Reading an antibody interface on the ribosomal protein bS6, one edit at a time

The target is the small ribosomal subunit protein bS6 from Eubacteriales.

Target sequence: MANQYQLITVLNPANGEEAVNSLIESIKSKIESGATIDALDNLGTKHLAYEINDQREGLYLKVVYTADSEFPKEIERVLNITDGVLRYLTVRVSE

Starting antibody Fv, with VH and VL each numbered sequentially from 1 along its own chain: VH: EVQLVESGGVLVKPGGSLKLSCAASGFTFSSSALSWVRQTPEKRLEWVATINGNGDKTYYTDDVKGRFTVSRDNARNNLFLQMSHLRSEDTGIYYCSRMKFLLSLDFWGRGTTLTVSS VL: DIQMTQSPTSLSVSVGETVTITCRISENAPELVAWYQQKEGKSPQLLVYAASILKDGVPSRFSGSGSGTQYSLKINSLQSEDFGNYYCQHYFHRPTTFGGGTKVEIK

Modelled complex:
Amino acid sequence: MANQYQLITVLNPANGEEAVNSLIESIKSKIESGATIDALDNLGTKHLAYEINDQREGLYLKVVYTADSEFPKEIERVLNITDGVLRYLTVRVSE
Amino acid sequence: EVQLVESGGVLVKPGGSLKLSCAASGFTFSSSALSWVRQTPEKRLEWVATINGNGDKTYYTDDVKGRFTVSRDNARNNLFLQMSHLRSEDTGIYYCSRMKFLLSLDFWGRGTTLTVSS
Amino acid sequence: DIQMTQSPTSLSVSVGETVTITCRISENAPELVAWYQQKEGKSPQLLVYAASILKDGVPSRFSGSGSGTQYSLKINSLQSEDFGNYYCQHYFHRPTTFGGGTKVEIK
């Protein structure tokens, strides 16, 4: 049974706009391989409330997607090994 | 069970100094970032300072920069707030708290009360 | 600094009523908003983080929602133990700030 999920990622912007845009497209493509993207929002680069891996800034990317219940674990495994992903959080969207 | 117990709050004259302590138990202390949050007499909550797990990164609200120093002793599971040049605006209940995700705070201590008055 | 406007400042309600508290943020946020409950004489306790995730152990009658500049905490069928003060917090930008609070008291 498919469920809707919200993924918030914090991406490292330090390698420049071109590099971070390529990272966004890579994440989008990986999610699309097993899910339907319902929304994708680039919320922009922010001065982080708390430094992560010595980075003072991060780009917030929000993705809402629909997938089978096992897919969020798989996409999180991929995010754990993806250069430029500083943090992520997946929430199941409840009714 | 997670416990955070603050101590050291007293009455201090303006310009004075004071060190607050927070004793922690029930979790792996060195793996958690911790924060100080104060509650004013008007019941407003204000973030004061944050320190990362190993203690080498500290962050402060602008009002306290240069006056307050947050530190931790991971061997004894203690968090500290060294305060100097205290002002009446520093009056409040000081809570230590554990960071959950970024700066959301999932456990709060009982608080210790600081009064800055002449 | 990001401004947070929490409303209402106070509510007078009976057990069993549904309560909604709102928090407006001065710019679009990535849903990094938390809600806290503070009962009289006690310290704050986390209820909701990331706008909609209930902390483990929080009753399901609490729910959080919102996006962009507006976020809400809802209490369905309020219980006698739910009276107290409620605060929102954003934590996506330094400094993190809290709303001014909402006192929920018995009618």
């Amino acid at each position: 049974m498919a469920n809707q999920y919200q993924l918030i990622t914090v991406l490292n912007p330090a390698n420049g706009e071109e590099a971070v845009n390529s990272l966004i497209e890579s994440i989008k493509s990986k999610i699309e391989s097993g899910a339907t993207i319902d929304a994708l929002d680039n919320l922009g680069t922010k001065h982080l409330a708390y430094e992560i891996n010595d980075q003072r800034e991060g780009l917030y990317l929000k993705v809402v997607y629909t997938a089978d219940s096992e897919f969020p674990k798989e996409i999180e495994r991929v995010l754990n090994i993806t250069d430029g992903v500083l943090r992520y959080l997946t929430v199941r969207v409840s009714e | 069970e997670v416990q955070l117990v603050e101590s050291g709050g007293v009455l201090v004259k303006p310009g004075g100094s004071l060190k607050l302590s927070c004793a922690a138990s029930g979790f792996t202390f060195s793996s958690s970032a911790l924060s100080w949050v104060r509650q004013t007499p008007e019941k407003r909550l204000e973030w004061v300072a944050t320190i990362n797990g190993n203690g080498d990164k500290t962050y402060y609200t602008d009002d306290v920069k240069g006056r307050f120093t947050v530190s931790r002793d991971n061997a004894r599971n203690n968090l500290f707030l060294q305060m100097s040049h205290l002002r009446s605006e520093d009056t409040g209940i000081y809570y230590c708290s554990r960071m959950k995700f970024l700066l959301s705070l999932d456990f709060w201590g009982r608080g210790t009360t600081l009064t800055v008055s002449s | 600094d990001i401004q947070m406007t929490q409303s209402p400042t106070s509510l007078s309600v009976s057990v069993g009523e549904t309560v909604t508290i709102t928090c407006r943020i001065s710019e679009n946020a990535p849903e990094l908003v938390a809600w806290y409950q503070q009962k009289e004489g006690k310290s704050p306790q986390l209820l909701v983080y990331a706008a909609s995730i209930l902390k483990d152990g929080v009753p399901s009658r609490f729910s959080g929602s919102g996006s962009g500049t507006q976020y809400s905490l809802k209490i369905n069928s309020l219980q006698s133990e739910d009276f107290g003060n409620y605060y929102c917090q954003h934590y996506f930008h330094r400094p993190t700030t809290f709303g001014g609070g909402t006192k929920v008291e018995i009618k």

The structures and the effects on binding described here were all computed; none was measured in a laboratory.

1. The first trial made a single edit in CDR-L1, VL Pro30Ile, and it was expected to reduce affinity. In the baseline, which at this point was the starting design, VL Pro30 packed against the target's Tyr60, a strand residue. The model of the variant was too uncertain to show where Ile30 would sit. Isoleucine is also hydrophobic, so lost greasiness is an unlikely cause; proline's rigidity may have helped hold the loop in shape. The baseline kept Pro30.

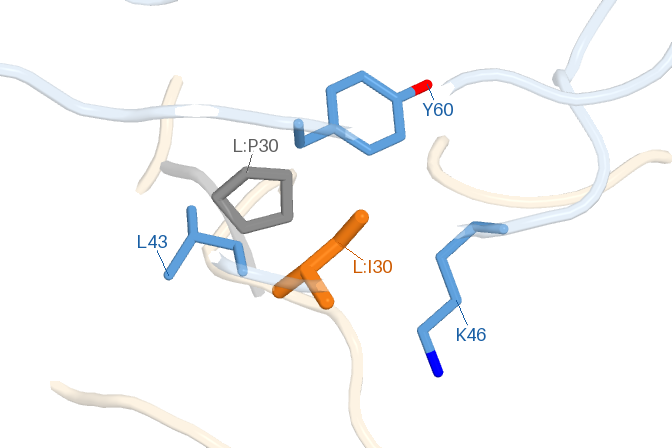
Close-up of VL Pro30Ile near target residues Leu43, Lys46 and Tyr60, with the old side chain in gray, the new one in orange and the target in blue. Only one of the repeated predictions is pictured each time, with dashes for its possible hydrogen bonds; a bond that most other predictions lack is treated as absent in the text.

2. Next came a pair, VH Lys57Ser/VL Pro30Ile, joining a CDR-H2 edit to the CDR-L1 edit of the previous trial. Together they were expected to reduce affinity greatly. VH Lys57 had formed salt bridges with the target's Glu51 and Asp54, while VL Pro30 packed on Tyr60. Serine carries no charge, so it could not replace those salt bridges. No trustworthy placement emerged for either new residue, and the pair alone could not show how much each edit contributed. Neither was carried forward.

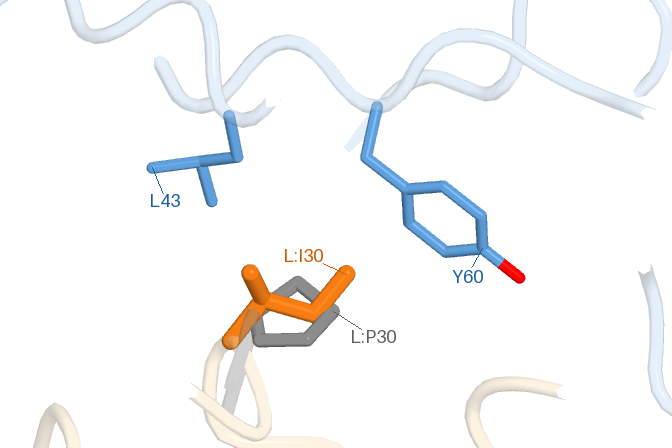
Close-up of VL Pro30Ile from the paired edit, with target residues Leu43 and Tyr60.

3. VL Arg94Asn, in CDR-L3, was expected to reduce affinity. The baseline's Arg94 hydrogen-bonded to the target's His47 and packed on His47 and Ala49, although its positive charge also lay close to that of the target's Arg56. Asparagine is shorter and neutral. It would remove the like-charge clash, but it probably could not cover the same surface. The predicted complex was not reliable enough to say what Asn94 touched instead. Arg94 stayed.

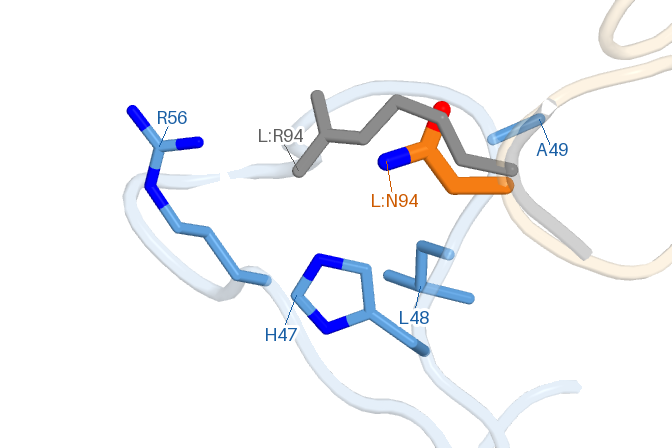
Close-up of VL Arg94Asn, with target residues His47, Leu48, Ala49 and Arg56.

4. With VL Glu31Asn, in CDR-L1, affinity was expected to fall greatly. Glu31 had packed on the target's Lys62 and formed a salt bridge with it. Asparagine is similar in size but has no negative charge, so the likeliest loss was the attraction to that lysine. The modelling gave no dependable position for Asn31. The baseline retained Glu31.

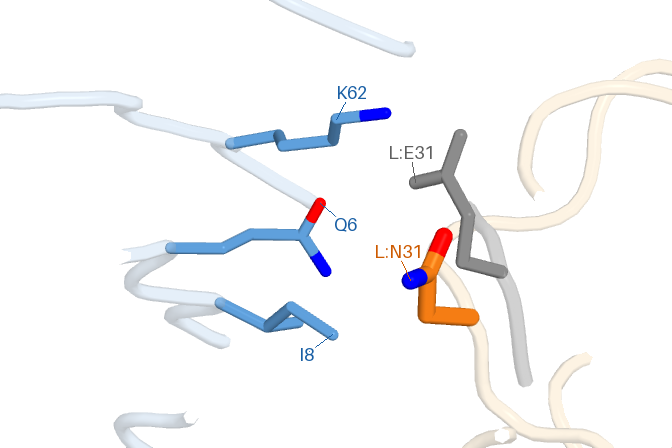
Close-up of VL Glu31Asn, with target residues Gln6, Ile8 and Lys62.

5. VL Phe92Ile, in CDR-L3, was also expected to reduce affinity by a large margin. Phe92 had packed on the target's Tyr60, and its backbone had hydrogen-bonded to the same residue. Isoleucine keeps the hydrophobic character but not the aromatic ring, which suggests that the flat, broad ring suited Tyr60 better. Where Ile92 would settle remained unclear, so the fate of the backbone bond could not be read. Phe92 was kept.

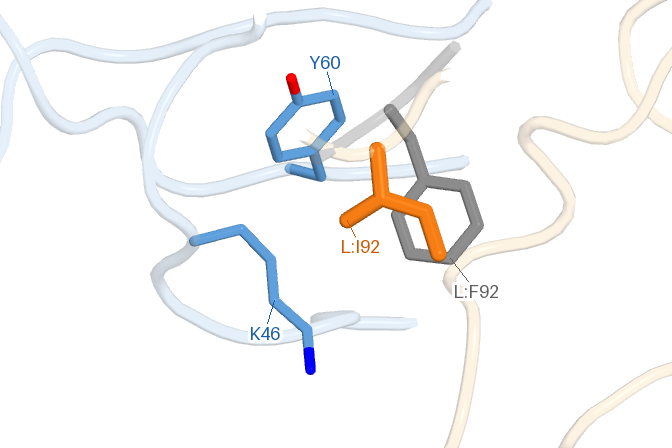
Close-up of VL Phe92Ile, with target residues Lys46 and Tyr60.

6. VL Glu31Asn/Arg94Asn combined two light-chain edits already seen singly, and a large drop in affinity was expected. In the baseline, Glu31 paired with the target's Lys62, while Arg94 contacted His47 and Ala49. Each edit replaced a charged side chain with a neutral one, so the pair probably gave up the salt bridge at one site and reach at the other. Neither asparagine could be placed with confidence. The baseline was unchanged.

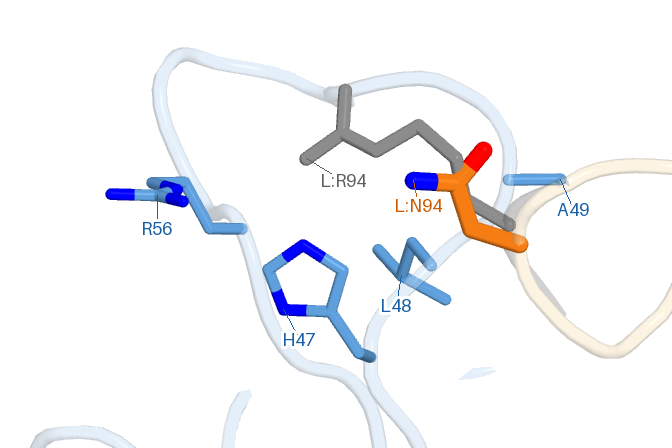
Close-up of VL Arg94Asn from the paired edit, laid onto the earlier design's pose, with target residues His47, Leu48, Ala49 and Arg56.

7. VH Lys57Ser was then tried alone, and it was expected to leave affinity about the same. Lys57 had made salt bridges with the target's Glu51 and Asp54; Ser57 made only slight contact with Glu51. On the light chain, Arg94 also lost its hydrogen bond to His47 and its packing there. These losses would suggest weaker binding, so the contacts do not explain why the prediction held level. Lys57 remained in the baseline.

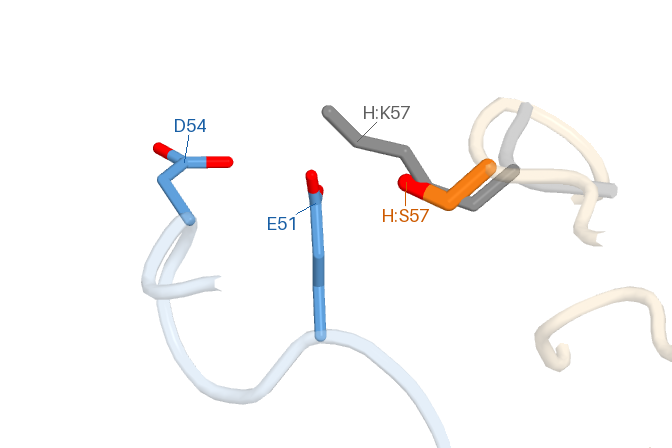
Close-up of VH Lys57Ser, with target residues Glu51 and Asp54.

8. VL Glu31Ser/Arg94Trp changed the same two light-chain positions as trial 6, with different replacements. Affinity was expected to drop greatly. Serine is small and neutral, so it could not keep Glu31's salt bridge with the target's Lys62. Tryptophan offered a large aromatic surface in place of Arg94's contacts with His47 and Ala49, but it lacks arginine's charge. With no dependable pose for either residue, the two effects could not be separated. Both original residues stayed.

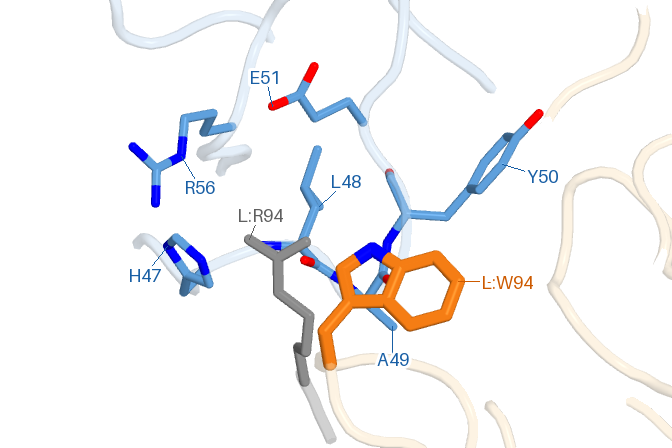
Close-up of VL Arg94Trp from the paired edit, laid onto the earlier design's pose, with target residues His47, Leu48, Ala49, Tyr50, Glu51 and Arg56.

9. VL Leu32Phe/Arg94Gln paired a CDR-L1 edit with one in CDR-L3, and it was expected to reduce affinity greatly. Leu32 had packed on the target's Tyr60, and Arg94 had bonded to His47 while packing on His47 and Ala49. Phenylalanine is bulkier than leucine and may have been hard to fit; glutamine is polar but uncharged. The model did not settle on a clear position for either, so the blame cannot be divided between them. Neither edit entered the baseline.

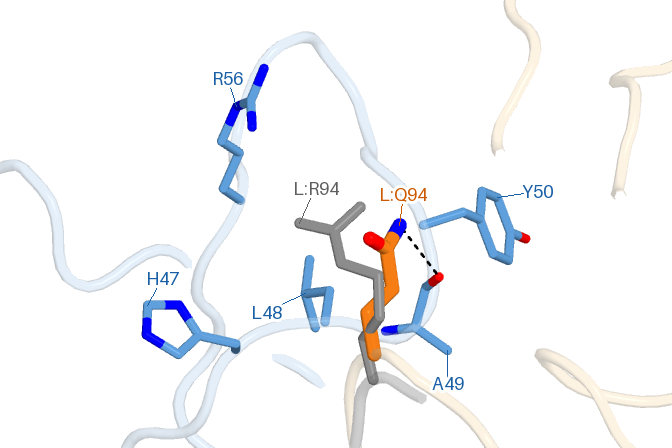
Close-up of VL Arg94Gln from the paired edit, with target residues His47, Leu48, Ala49, Tyr50 and Arg56.

10. VH Leu102Phe/VL His93Ser edited CDR-H3 and CDR-L3 together, and it was expected to enhance affinity greatly. Leu102 had packed on the target's Ile52; Phe102 instead packed on Arg87, Tyr88 and Leu89, where its larger aromatic surface may have been useful. His93 had packed on His47 and hydrogen-bonded to its backbone, whereas Ser93 made only light contact with residues 46 to 49. Elsewhere, VH Phe101 exchanged Leu89 for Val10, VH Tyr59 gained packing on Arg56 and VH Lys57 gained packing on Glu51. VH Leu103 lost Ala49, and VL Glu31 lost its packing on Lys62. The two edits were never tested apart, so the predicted gain belongs to the pair. Both were carried into the new baseline.

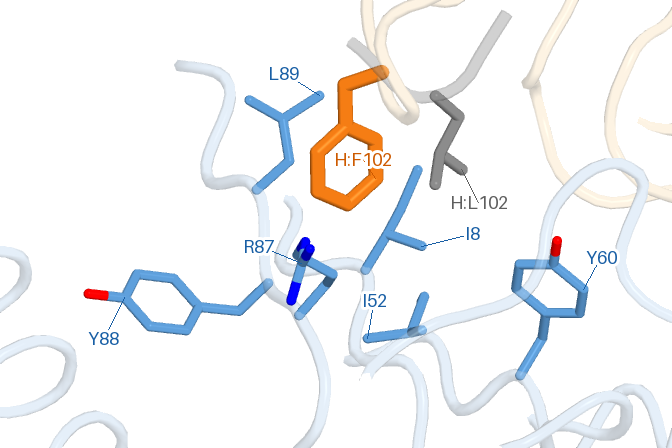
Close-up of VH Leu102Phe, with target residues Ile8, Ile52, Tyr60, Arg87, Tyr88 and Leu89.

11. On this new baseline, VL Pro30Leu was expected to reduce affinity greatly. Pro30 now packed on both Leu43 and Tyr60 of the target. Leucine is hydrophobic too, yet it is more flexible than proline and has a different shape, which again points to shape or rigidity rather than greasiness alone. Its position could not be modelled reliably. Pro30 stayed in place.

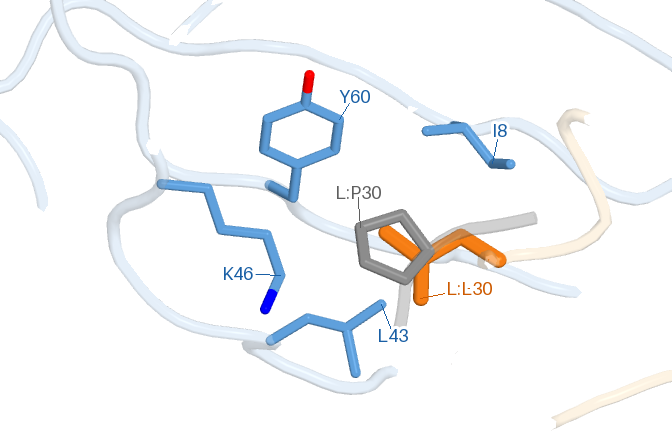
Close-up of VL Pro30Leu, with target residues Ile8, Leu43, Lys46 and Tyr60.

12. VL Arg94Ser was expected to reduce affinity greatly. In the current baseline, Arg94 shared a backbone-to-backbone hydrogen bond with the target's His47, and its side chain bonded to the backbone of Leu48, still near the like charge of Arg56. Ser94 kept the bond to His47 and packed on Ala49, but the bond to Leu48 was gone, perhaps because serine is too short. The whole pose also shifted: VH Tyr59 lost its hydrogen bond to Glu51 and its packing on Arg56 but gained Tyr50, VH Phe101 moved from Val10 to Leu89, and VH Leu103 gained Ala49. Arg94 was retained.

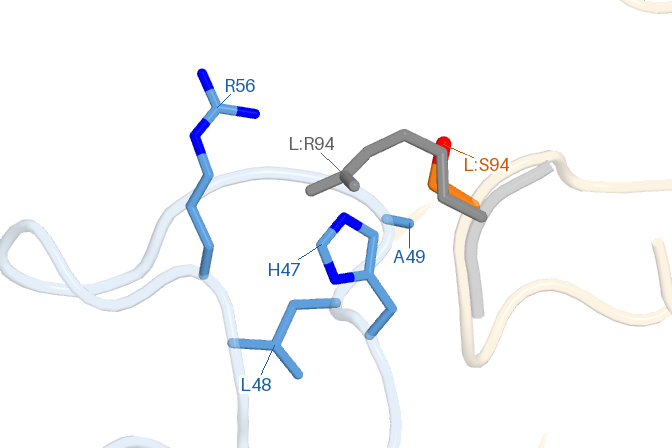
Close-up of VL Arg94Ser, with target residues His47, Leu48, Ala49 and Arg56.

13. For VL Leu32Trp, in CDR-L1, a large reduction in affinity was expected. Leu32 had packed on the target's Tyr60. Tryptophan could in principle stack on a tyrosine, but it is much larger than leucine, and the site may not have had room for it. No credible arrangement of Trp32 was found, so this remains an inference. The baseline kept Leu32.

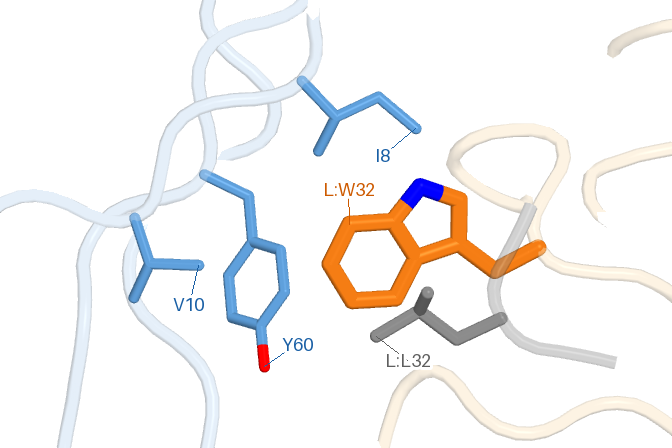
Close-up of VL Leu32Trp, with target residues Ile8, Val10 and Tyr60.

14. VL Arg94Lys was expected to make little difference to affinity. Arg94 had bonded through its side chain to the backbone of Leu48, besides its backbone-to-backbone bond with His47. Lys94 kept the latter and packed on His47, but lost the former; VL Glu31 also regained packing on Lys62. Lysine shares arginine's length and positive charge, which may be why it was tolerated better than serine. The baseline stayed with Arg94.

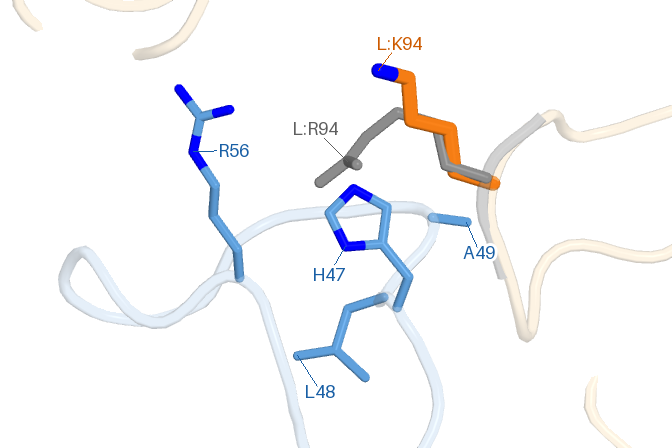
Close-up of VL Arg94Lys, with target residues His47, Leu48, Ala49 and Arg56.

15. VH Lys57Ser returned, this time on the baseline carrying Phe102 and Ser93, and was expected to enhance affinity. Lys57 had packed on the target's Glu51 and formed salt bridges with Glu51 and Asp54. Ser57 gave those up for a hydrogen bond to Glu51. Serine's small polar side chain evidently could still engage the glutamate, but the contacts alone do not explain why the exchange was predicted to help. Ser57 joined the baseline.

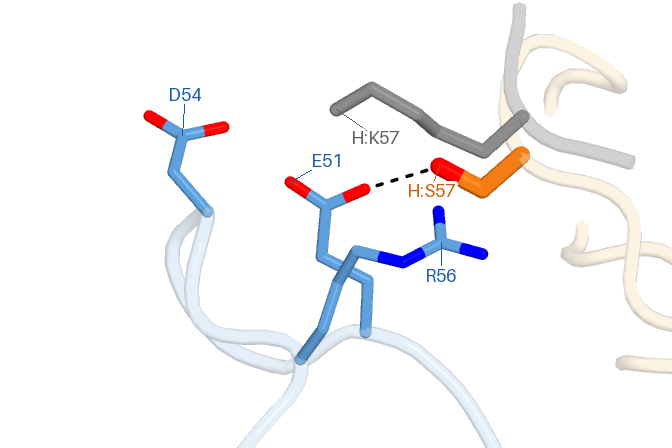
Close-up of VH Lys57Ser, with target residues Glu51, Asp54 and Arg56.

The best design overall was therefore the starting Fv with VH Lys57Ser, VH Leu102Phe and VL His93Ser, and its affinity was predicted to be far higher than that of the start.

Final design, VH and VL: VH: EVQLVESGGVLVKPGGSLKLSCAASGFTFSSSALSWVRQTPEKRLEWVATINGNGDSTYYTDDVKGRFTVSRDNARNNLFLQMSHLRSEDTGIYYCSRMKFFLSLDFWGRGTTLTVSS VL: DIQMTQSPTSLSVSVGETVTITCRISENAPELVAWYQQKEGKSPQLLVYAASILKDGVPSRFSGSGSGTQYSLKINSLQSEDFGNYYCQHYFSRPTTFGGGTKVEIK

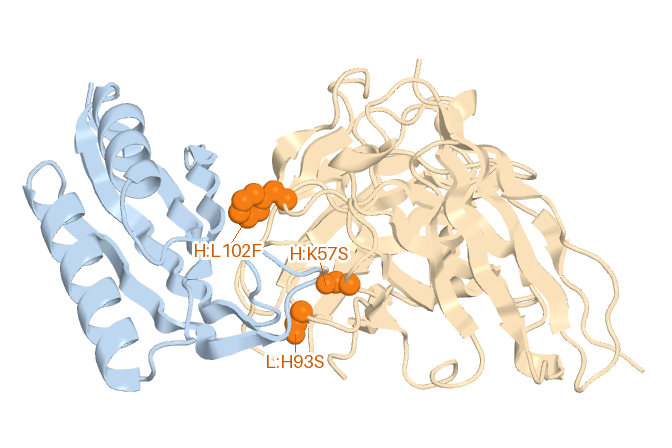
The whole final complex, with the target in pale blue, the binder in pale orange and the side chains that differ from the start shown as orange spheres.

What did the predictions favor against this target? In the heavy chain, they favored aromatic residues in CDR-H3. In the final model, VH Phe102 covered the target's Arg87, Tyr88 and Leu89, while VH Phe101 reached Val10, Leu48, Tyr50, Ile52, Tyr60 and Arg87. The case for Phe102 is good but not isolated, because it arrived together with VL Ser93. At VH 57, facing Glu51, a small polar serine was predicted to be neutral in the starting design and helpful in the later one, so its value seems to depend on its surroundings, and a salt bridge there was not essential.

In the light chain, the predictions favored keeping what was already present around Tyr60: Pro30, Leu32 and Phe92. Exchanging proline for other hydrophobic residues, enlarging Leu32 to tryptophan, or replacing the phenylalanine ring with isoleucine all looked costly. At VL 31, an acidic side chain suited the target's Lys62, and no neutral replacement fared well, though only asparagine was tested alone. At VL 94, a long, basic side chain was favored: lysine roughly matched arginine, while asparagine and serine fell short. The models do not show whether length or charge matters more, especially with Arg56 so near.

The changes to avoid, then, are neutral residues opposite Lys62, short side chains at VL 94, and reshaping the light-chain pocket around Tyr60.